Our target was a protein from Pseudomonadota that contains an Imm33 immunity domain. The site was a set of strands bearing hydrophobic side chains, bordered by loops that offered polar groups.

The target's sequence was: MERAMWPFKKKSPPPADGDAKLAAFAPLVLASDQVMGPQRLPVCYAYRSKPNNPHDSGWIFQSGSETQAWLDANPPKICPMESFIRMDESLLDIVRAEVGSAWERDSAQSPWRRIEGFRRRD

We began with this 86-residue helical minibinder: SKEEFYKLFDKVFDELAKEYRGEIKKEMKENGLGSSDEDVEKLLKKVKKMMENFFDMVIDELGENLEKLIKKVFDIAVDALIVRWR

This is the structural model for those sequences.
């Protein structure tokens, strides 16, 4: 007898049922070309800044290998979050986290962990 | 169509760049960036490229009322280059 408890709060029908235009754009993230470009490195470093508008999630997705010099030379890409979640469902473990939080993991197969004392350089 | 969208995008982008140029310059200075006219133009070129990359990904899914959406993407790109991409 398999009683796979549905552990999540009861979810409504899929949130995209009313407005496909909004589902196609929002929420948006910023991503490095290391995770979006030809290398397709897994996202292993992520942090959430204050959103600019309702379509902006505030999330920044990076591989964790980006040096500051590389970031200075390689602007981010704006991407639908759904594109990333489709490729890596582990991101669902962190995308509900609060603005100001930061997360890392050792590999695509490792659990996410919160970075304590995360600080944005001002 | 794609051609019609990018004609609208170019027009709206030029209007936004003109409208927000002064605020962008102020924000660049407040965030420790160079804020000459040349620095602002270089930033705006990067913003436009970021927006084009995004729209290339999603253009087949776009609908009506694109001017408001273009502004929302413009705001994200500007903030990314001035504040968030660090």
């Amino acid at each position: 007898m398999e009683r796979a408890m549905w552990p999540f709060k009861k979810k409504s029908p899929p949130p995209a049922d009313g407005d496909a235009k909004l589902a196609a754009f929002a929420p948006l993230v910023l991503a490095s070309d290391q995770v979006m470009g030809p290398q397709r490195l897994p996202v292993c470093y992520a942090y959430r800044s204050k959103p600019n508008n309702p379509h902006d999630s505030g999330w920044i997705f990076q591989s964790g290998s980006e040096t500051q010099a590389w970031l200075d030379a390689n602007p981010p890409k704006i991407c639908p979050m759904e594109s990333f979640i489709r490729m890596d469902e582990s991101l669902l473990d962190i995308v509900r986290a609060e603005v100001g939080s930061a997360w890392e993991r050792d590999s695509a197969q490792s659990p996410w962990r919160r970075i304590e004392g995360f600080r944005r350089r001002d | 169509s794609k051609e019609e969208f990018y004609k609208l995008f170019d027009k709206v982008f030029d209007e936004l760049a003109k409208e927000y140029r002064g605020e962008i310059k102020k924000e660049m200075k407040e965030n420790g960036l160079g804020s000459s006219d040349e620095d602002v133009e270089k930033l705006l070129k990067k913003v436009k490229k970021m927006m084009e990359n995004f729209f290339d990904m999603v253009i087949d899914e776009l609908g009506e009322n694109l001017e408001k959406l273009i502004k929302k993407v413009f705001d994200i790109a500007v903030d990314a280059l001035i504040v968030r991409w660090r």

Nothing here was measured in the lab; all structures and binding effects were predicted by computation.

In the starting model, the binder's second and third helices covered target L28, L30 and I78. Binder R84 formed a salt bridge with target D56, and binder W85 nestled among target residues including I60, L71 and P76. Each replacement in the binder was compared with the best design up to that point, which I'll call the baseline.

## Trial 1: D10E

We start in helix 1 with D10E, which scored above the starting design and became the baseline. The replacement kept the negative charge and added a methylene, but neither side chain had a lasting contact with the target. Elsewhere, binder Y20 met target F8, while binder K72 lost its hydrogen bonds to target N53 and H55. No direct contact explained the gain.

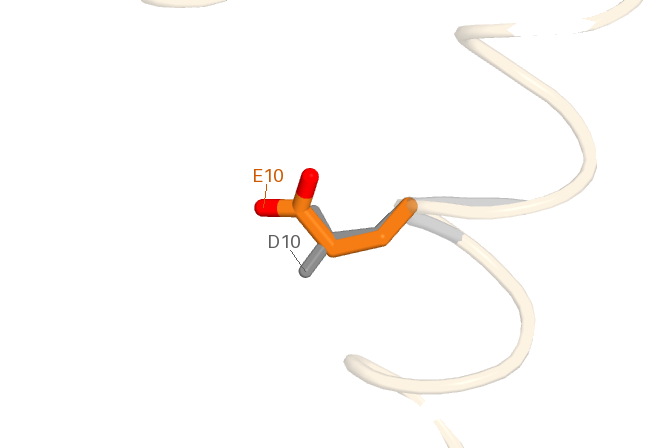
D10E is shown with the old binder laid onto the new pose, the old side chain gray and the new one orange; target residues, blue in close-ups, are too distant to appear here. In every panel, a dashed line is a polar contact in that particular model; the text follows the consensus of the predictions, so the two can differ.

## Trial 2: E23F

Further along helix 1, E23F underperformed the baseline in silico. The glutamate had rested against target F8. You might expect two aromatic rings to pair, but the new phenylalanine found no stable partner on the target, and binder Y20 also left target F8.

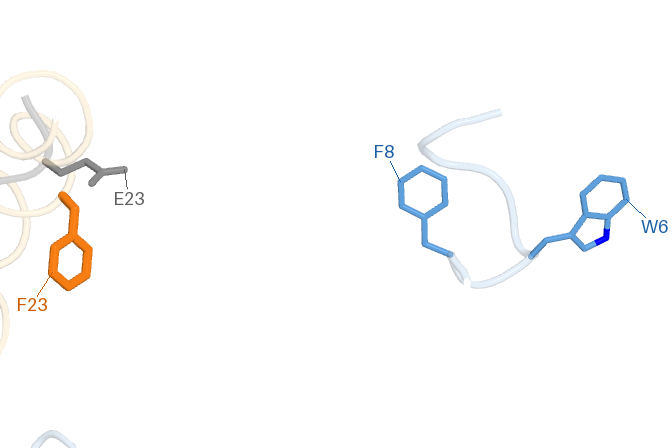
E23F is shown with target W6 and F8.

## Trial 3: K72H

K72H, in helix 3, outperformed the baseline in silico. The lysine had been lying against target G18, D19 and L22, with a salt bridge to D19. Histidine kept L22, met target F8 and H55, and hydrogen-bonded to target N53. A compact ring that combines aromatic contact with hydrogen bonding may have suited this loop better than a long, charged chain. We carried D10E/K72H forward.

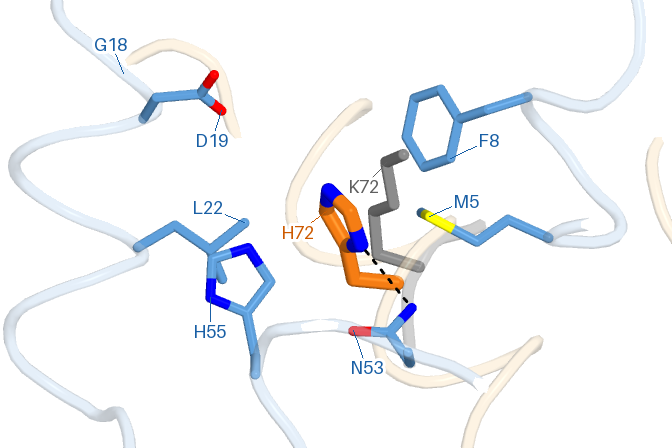
K72H appears among target residues including F8, D19, L22, N53 and H55.

## Trial 4: I76F

One turn along the same helix, I76F scored below the baseline. Isoleucine had touched target N53, D56 and I78; phenylalanine gave up N53 and reached target L28 and L30. Meanwhile, binder E23 lost its salt bridge to target K9. Perhaps the ring reached those leucines only by disturbing the fit elsewhere.

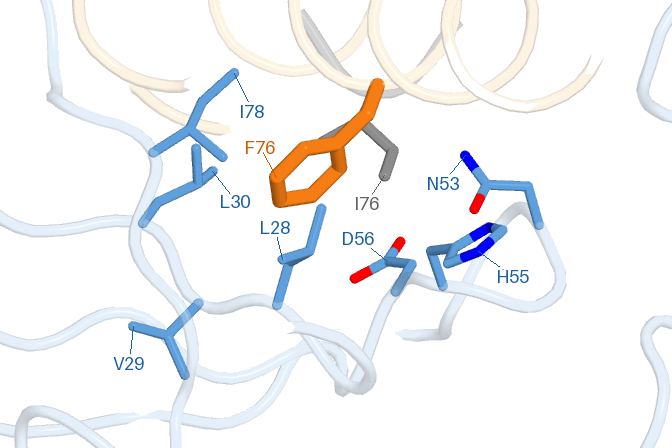
I76F is drawn with target residues including L28, L30, N53, D56 and I78.

## Trial 5: I24L

Back in helix 1, I24L scored far below the baseline. Isoleucine had leaned on target W6, whereas leucine only grazed target F8. Binder Y20 also lost its hydrogen bonds to the backbone of target W6 and P7. Moving a side-chain branch may have unsettled helix 1, although these contacts need not have been the whole cause.

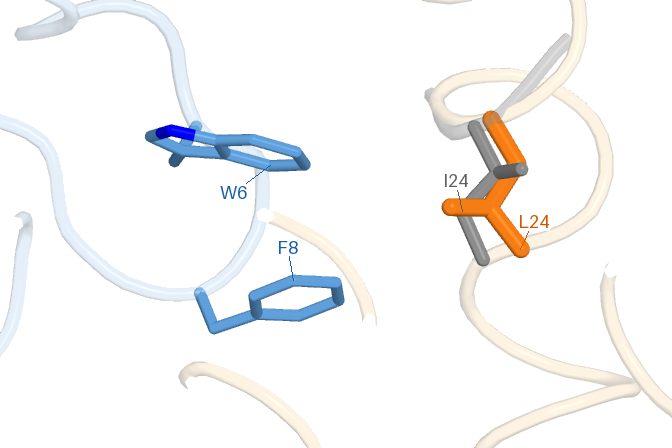
I24L appears alongside target W6 and F8.

## Trial 6: L81T

L81T, late in helix 3, scored about level with the baseline and was not kept. Leucine had only brushed target P75 and P76, and the smaller, more polar threonine made no persistent contact. There was apparently little at the interface for this position to lose.

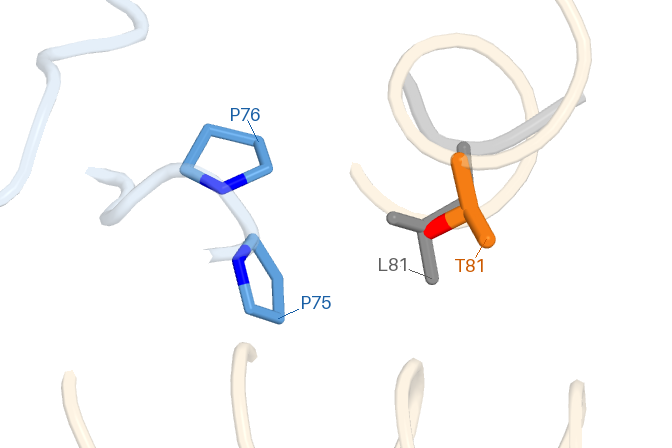
L81T is shown with target P75 and P76.

## Trial 7: E30R

The charge reversal E30R, in helix 1, underperformed in silico. Glutamate had lain against target M1, and arginine held on to nothing in the target. Binder Y20 again lost its hydrogen bonds to target W6 and P7, so a looser hold on the target's N-terminal segment was one possible cause.

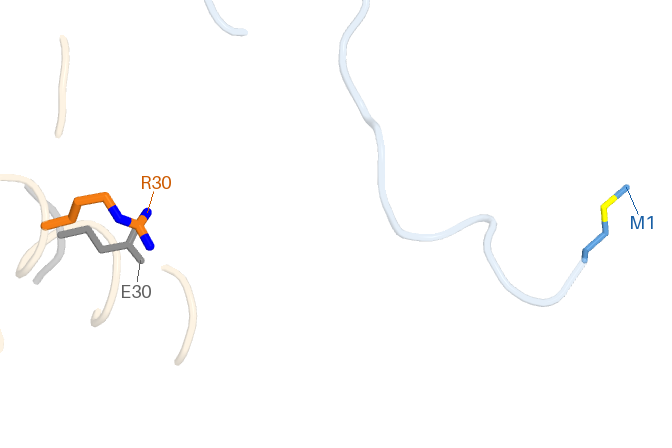
E30R is drawn with target M1.

## Trial 8: A77R

With A77R, in helix 3, the design scored far below the baseline. Alanine had made glancing contact with target I78. With arginine, the binder could not be placed reliably, so we had no new contacts to interpret. Plausibly, a long, charged side chain had no room beside this hydrophobic surface.

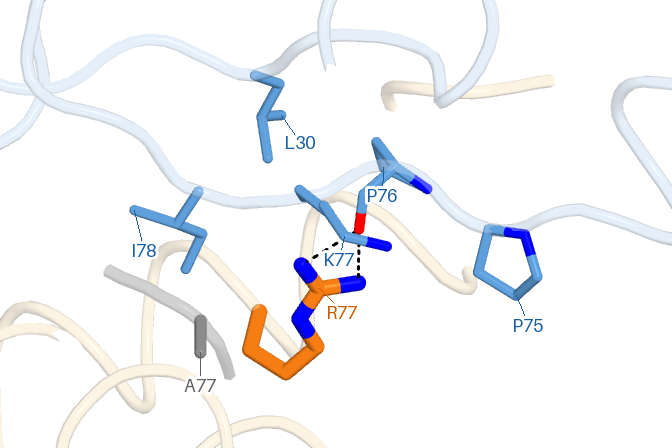
A77R is shown with target L30, P75, P76, K77 and I78.

## Trial 9: I76T

I76T scored roughly the same as the baseline. Threonine stayed against target I78, lost target D56, and hydrogen-bonded to target N53, which isoleucine had simply touched. At this border between hydrophobic strand and polar loop, the hydroxyl may have compensated for the lost carbon surface. The baseline kept isoleucine.

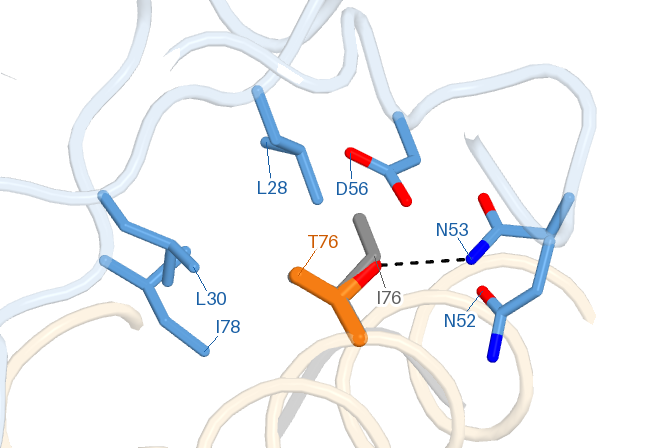
I76T appears with target L28, L30, N52, N53, D56 and I78, with the old binder laid onto the new pose.

## Trial 10: E64G

In the loop between helices 2 and 3, E64G scored above the baseline. Neither residue engaged the target, but binder L69 now met target H55, and binder H72 gained contact with target P54 and a backbone hydrogen bond to target N53. Glycine allows unusual backbone angles, so it may have helped helix 3 settle against that target loop. Our baseline became D10E/K72H/E64G.

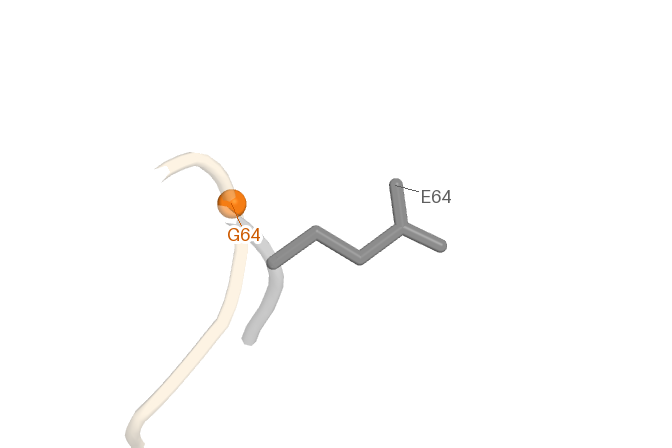
E64G is shown with the old binder laid onto the new pose and no target residue near enough to draw.

## Trial 11: I76V

I76V underperformed this new baseline in silico. By now, isoleucine was contacting target L28, L30, D56 and I78. Valine, one carbon smaller, touched only target N53 and I78, and the binder shifted. It may have been too short to reach the leucines while lacking threonine's compensating hydroxyl, though threonine was tried on a different baseline.

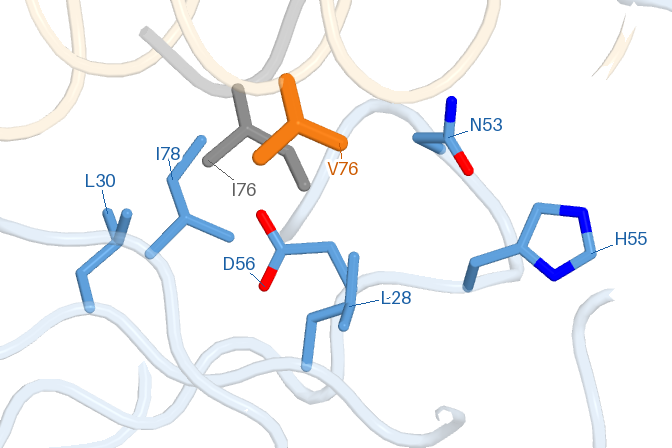
I76V is drawn with target L28, L30, N53, H55, D56 and I78.

## Trial 12: W85M

Near the binder's C terminus, W85M scored on a par with the baseline. Tryptophan had filled a broad pocket and hydrogen-bonded to the backbone of target L71 and N74. Methionine retained only target I60 and P76, adding a backbone hydrogen bond to target Q68. The binder also moved, bringing its I24 and E27 against target W6, which may have offset the losses. Tryptophan stayed.

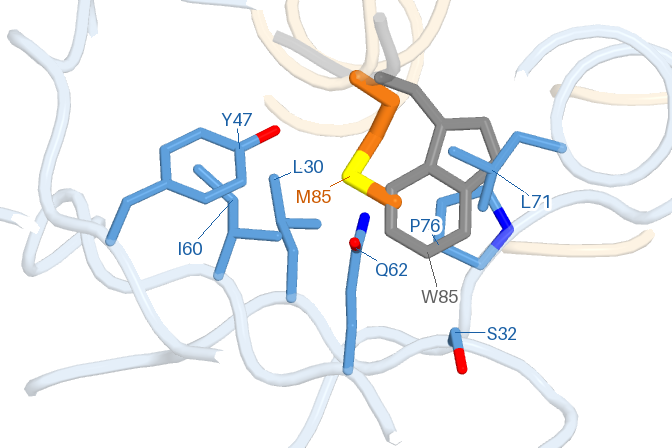
W85M appears among target residues including S32, I60, Q62, L71 and P76.

## Trial 13: I76F

I76F came up again, now in the presence of E64G, and underperformed by a wide margin in silico. Phenylalanine touched the same target residues as isoleucine: L28, L30, D56 and I78. But the binder was displaced, parting its L69 from target H55 and its H72 from target N53. The larger ring seemed to cost contacts that had arrived with E64G.

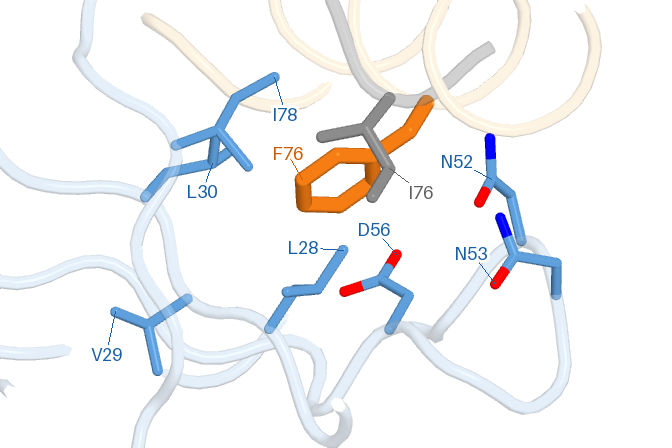
I76F is shown with target residues including L28, L30, N53, D56 and I78.

## Trial 14: N53A

N53A, in the binder's second helix, scored below the baseline. The asparagine had only skimmed target K77, and alanine had no regular partner. Elsewhere, binder F54 lost target P80, binder I76 lost target L30, and binder H72 lost its hydrogen bond to target H55. The cost may therefore have been indirect.

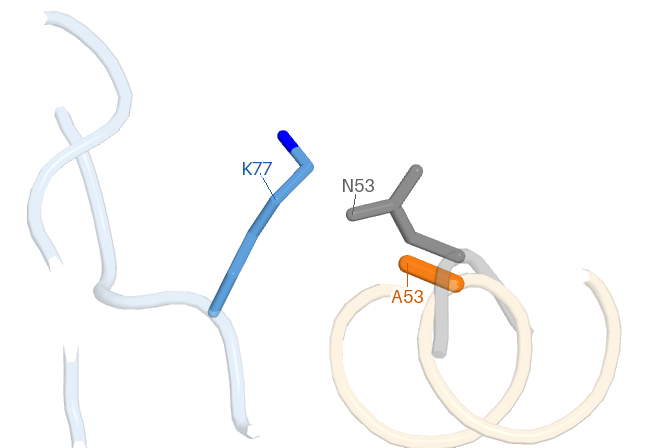
Binder replacement N53A is drawn with target K77.

## Trial 15: I24W

I24W put a large ring into helix 1 and scored far below the baseline. Neither the isoleucine in this baseline nor the tryptophan had a sustained target contact, yet the binder shifted, separating its L69 from target H55 and its H72 from target N53. Since leucine also fared badly here, isoleucine's shape may have mattered to the binder's own fold.

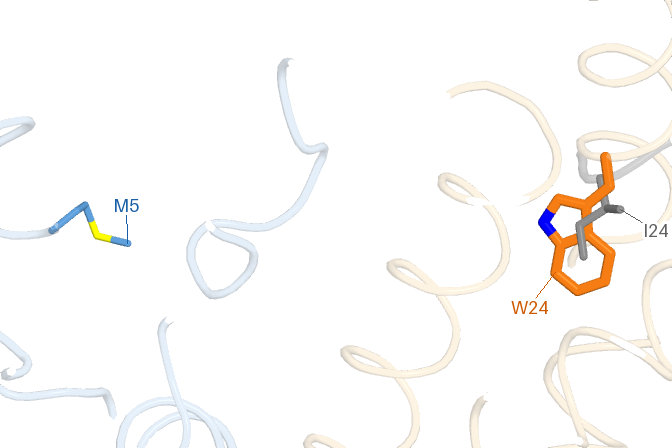
I24W appears with target M5.

## Trial 16: D75Q

D75Q, in helix 3, scored about even with the baseline and was not carried forward. Glutamine exchanged aspartate's contact with target M5 for one with target F8, and preserved the hydrogen bond to target N53. That bond apparently did not require a negative charge.

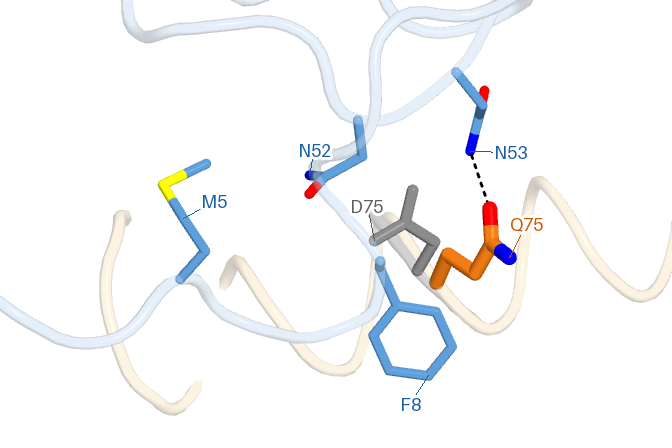
D75Q is shown with target M5, F8, N52 and N53.

## Trial 17: A80I

A80I, also in helix 3, heavily underperformed in silico. Alanine had sat against target L30, and isoleucine reached target I60 and P76 as well. However, the binder moved, and its L69 and H72 lost contacts with target H55 and N53, respectively. Extra bulk here probably kept the helix from lying as it had.

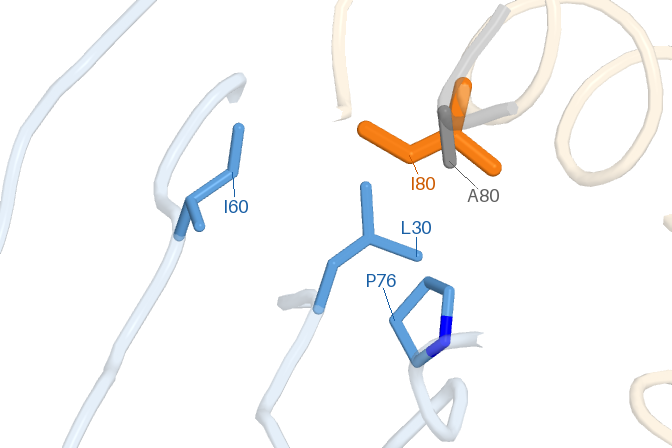
A80I is drawn with target L30, I60 and P76.

## The design and its target

The best design overall was D10E/K72H/E64G. It scored far above the start, and its interface was predicted with confidence.

Its sequence was: SKEEFYKLFEKVFDELAKEYRGEIKKEMKENGLGSSDEDVEKLLKKVKKMMENFFDMVIDELGGNLEKLIKHVFDIAVDALIVRWR

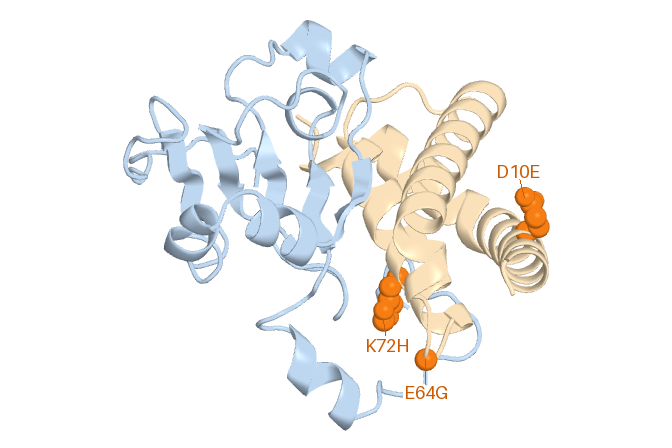
The whole final complex is shown with the target pale blue, the binder pale orange, and the side chains changed by D10E/K72H/E64G as orange spheres.

So what did this target want from a binder? The predictions favored a hydrophobic center, with binder M50, F54, I76 and A80 covering target L28, L30 and I78. Fit seemed to matter more than bulk. At binder position 76, isoleucine outperformed valine and phenylalanine in silico, while threonine matched it on an earlier baseline. At positions 77 and 80, alanine was strongly favored over the larger residues tried.

Along the target loop from N52 to D56, the predictions favored hydrogen-bonding partners: histidine at binder position 72, and aspartate or glutamine at 75. Binder D79 and R84 also engaged this loop, though neither was varied. Binder W85 filled the pocket around target I60, but methionine did about as well.

Away from direct contact, the predictions favored binder E10 and G64, and keeping binder I24 and N53. They disfavored exchanging binder E23 for phenylalanine or E30 for arginine. Above all, they warned against reshaping binder position 24 and crowding helix 3, where extra bulk repeatedly came with lost contacts to target N53 or H55.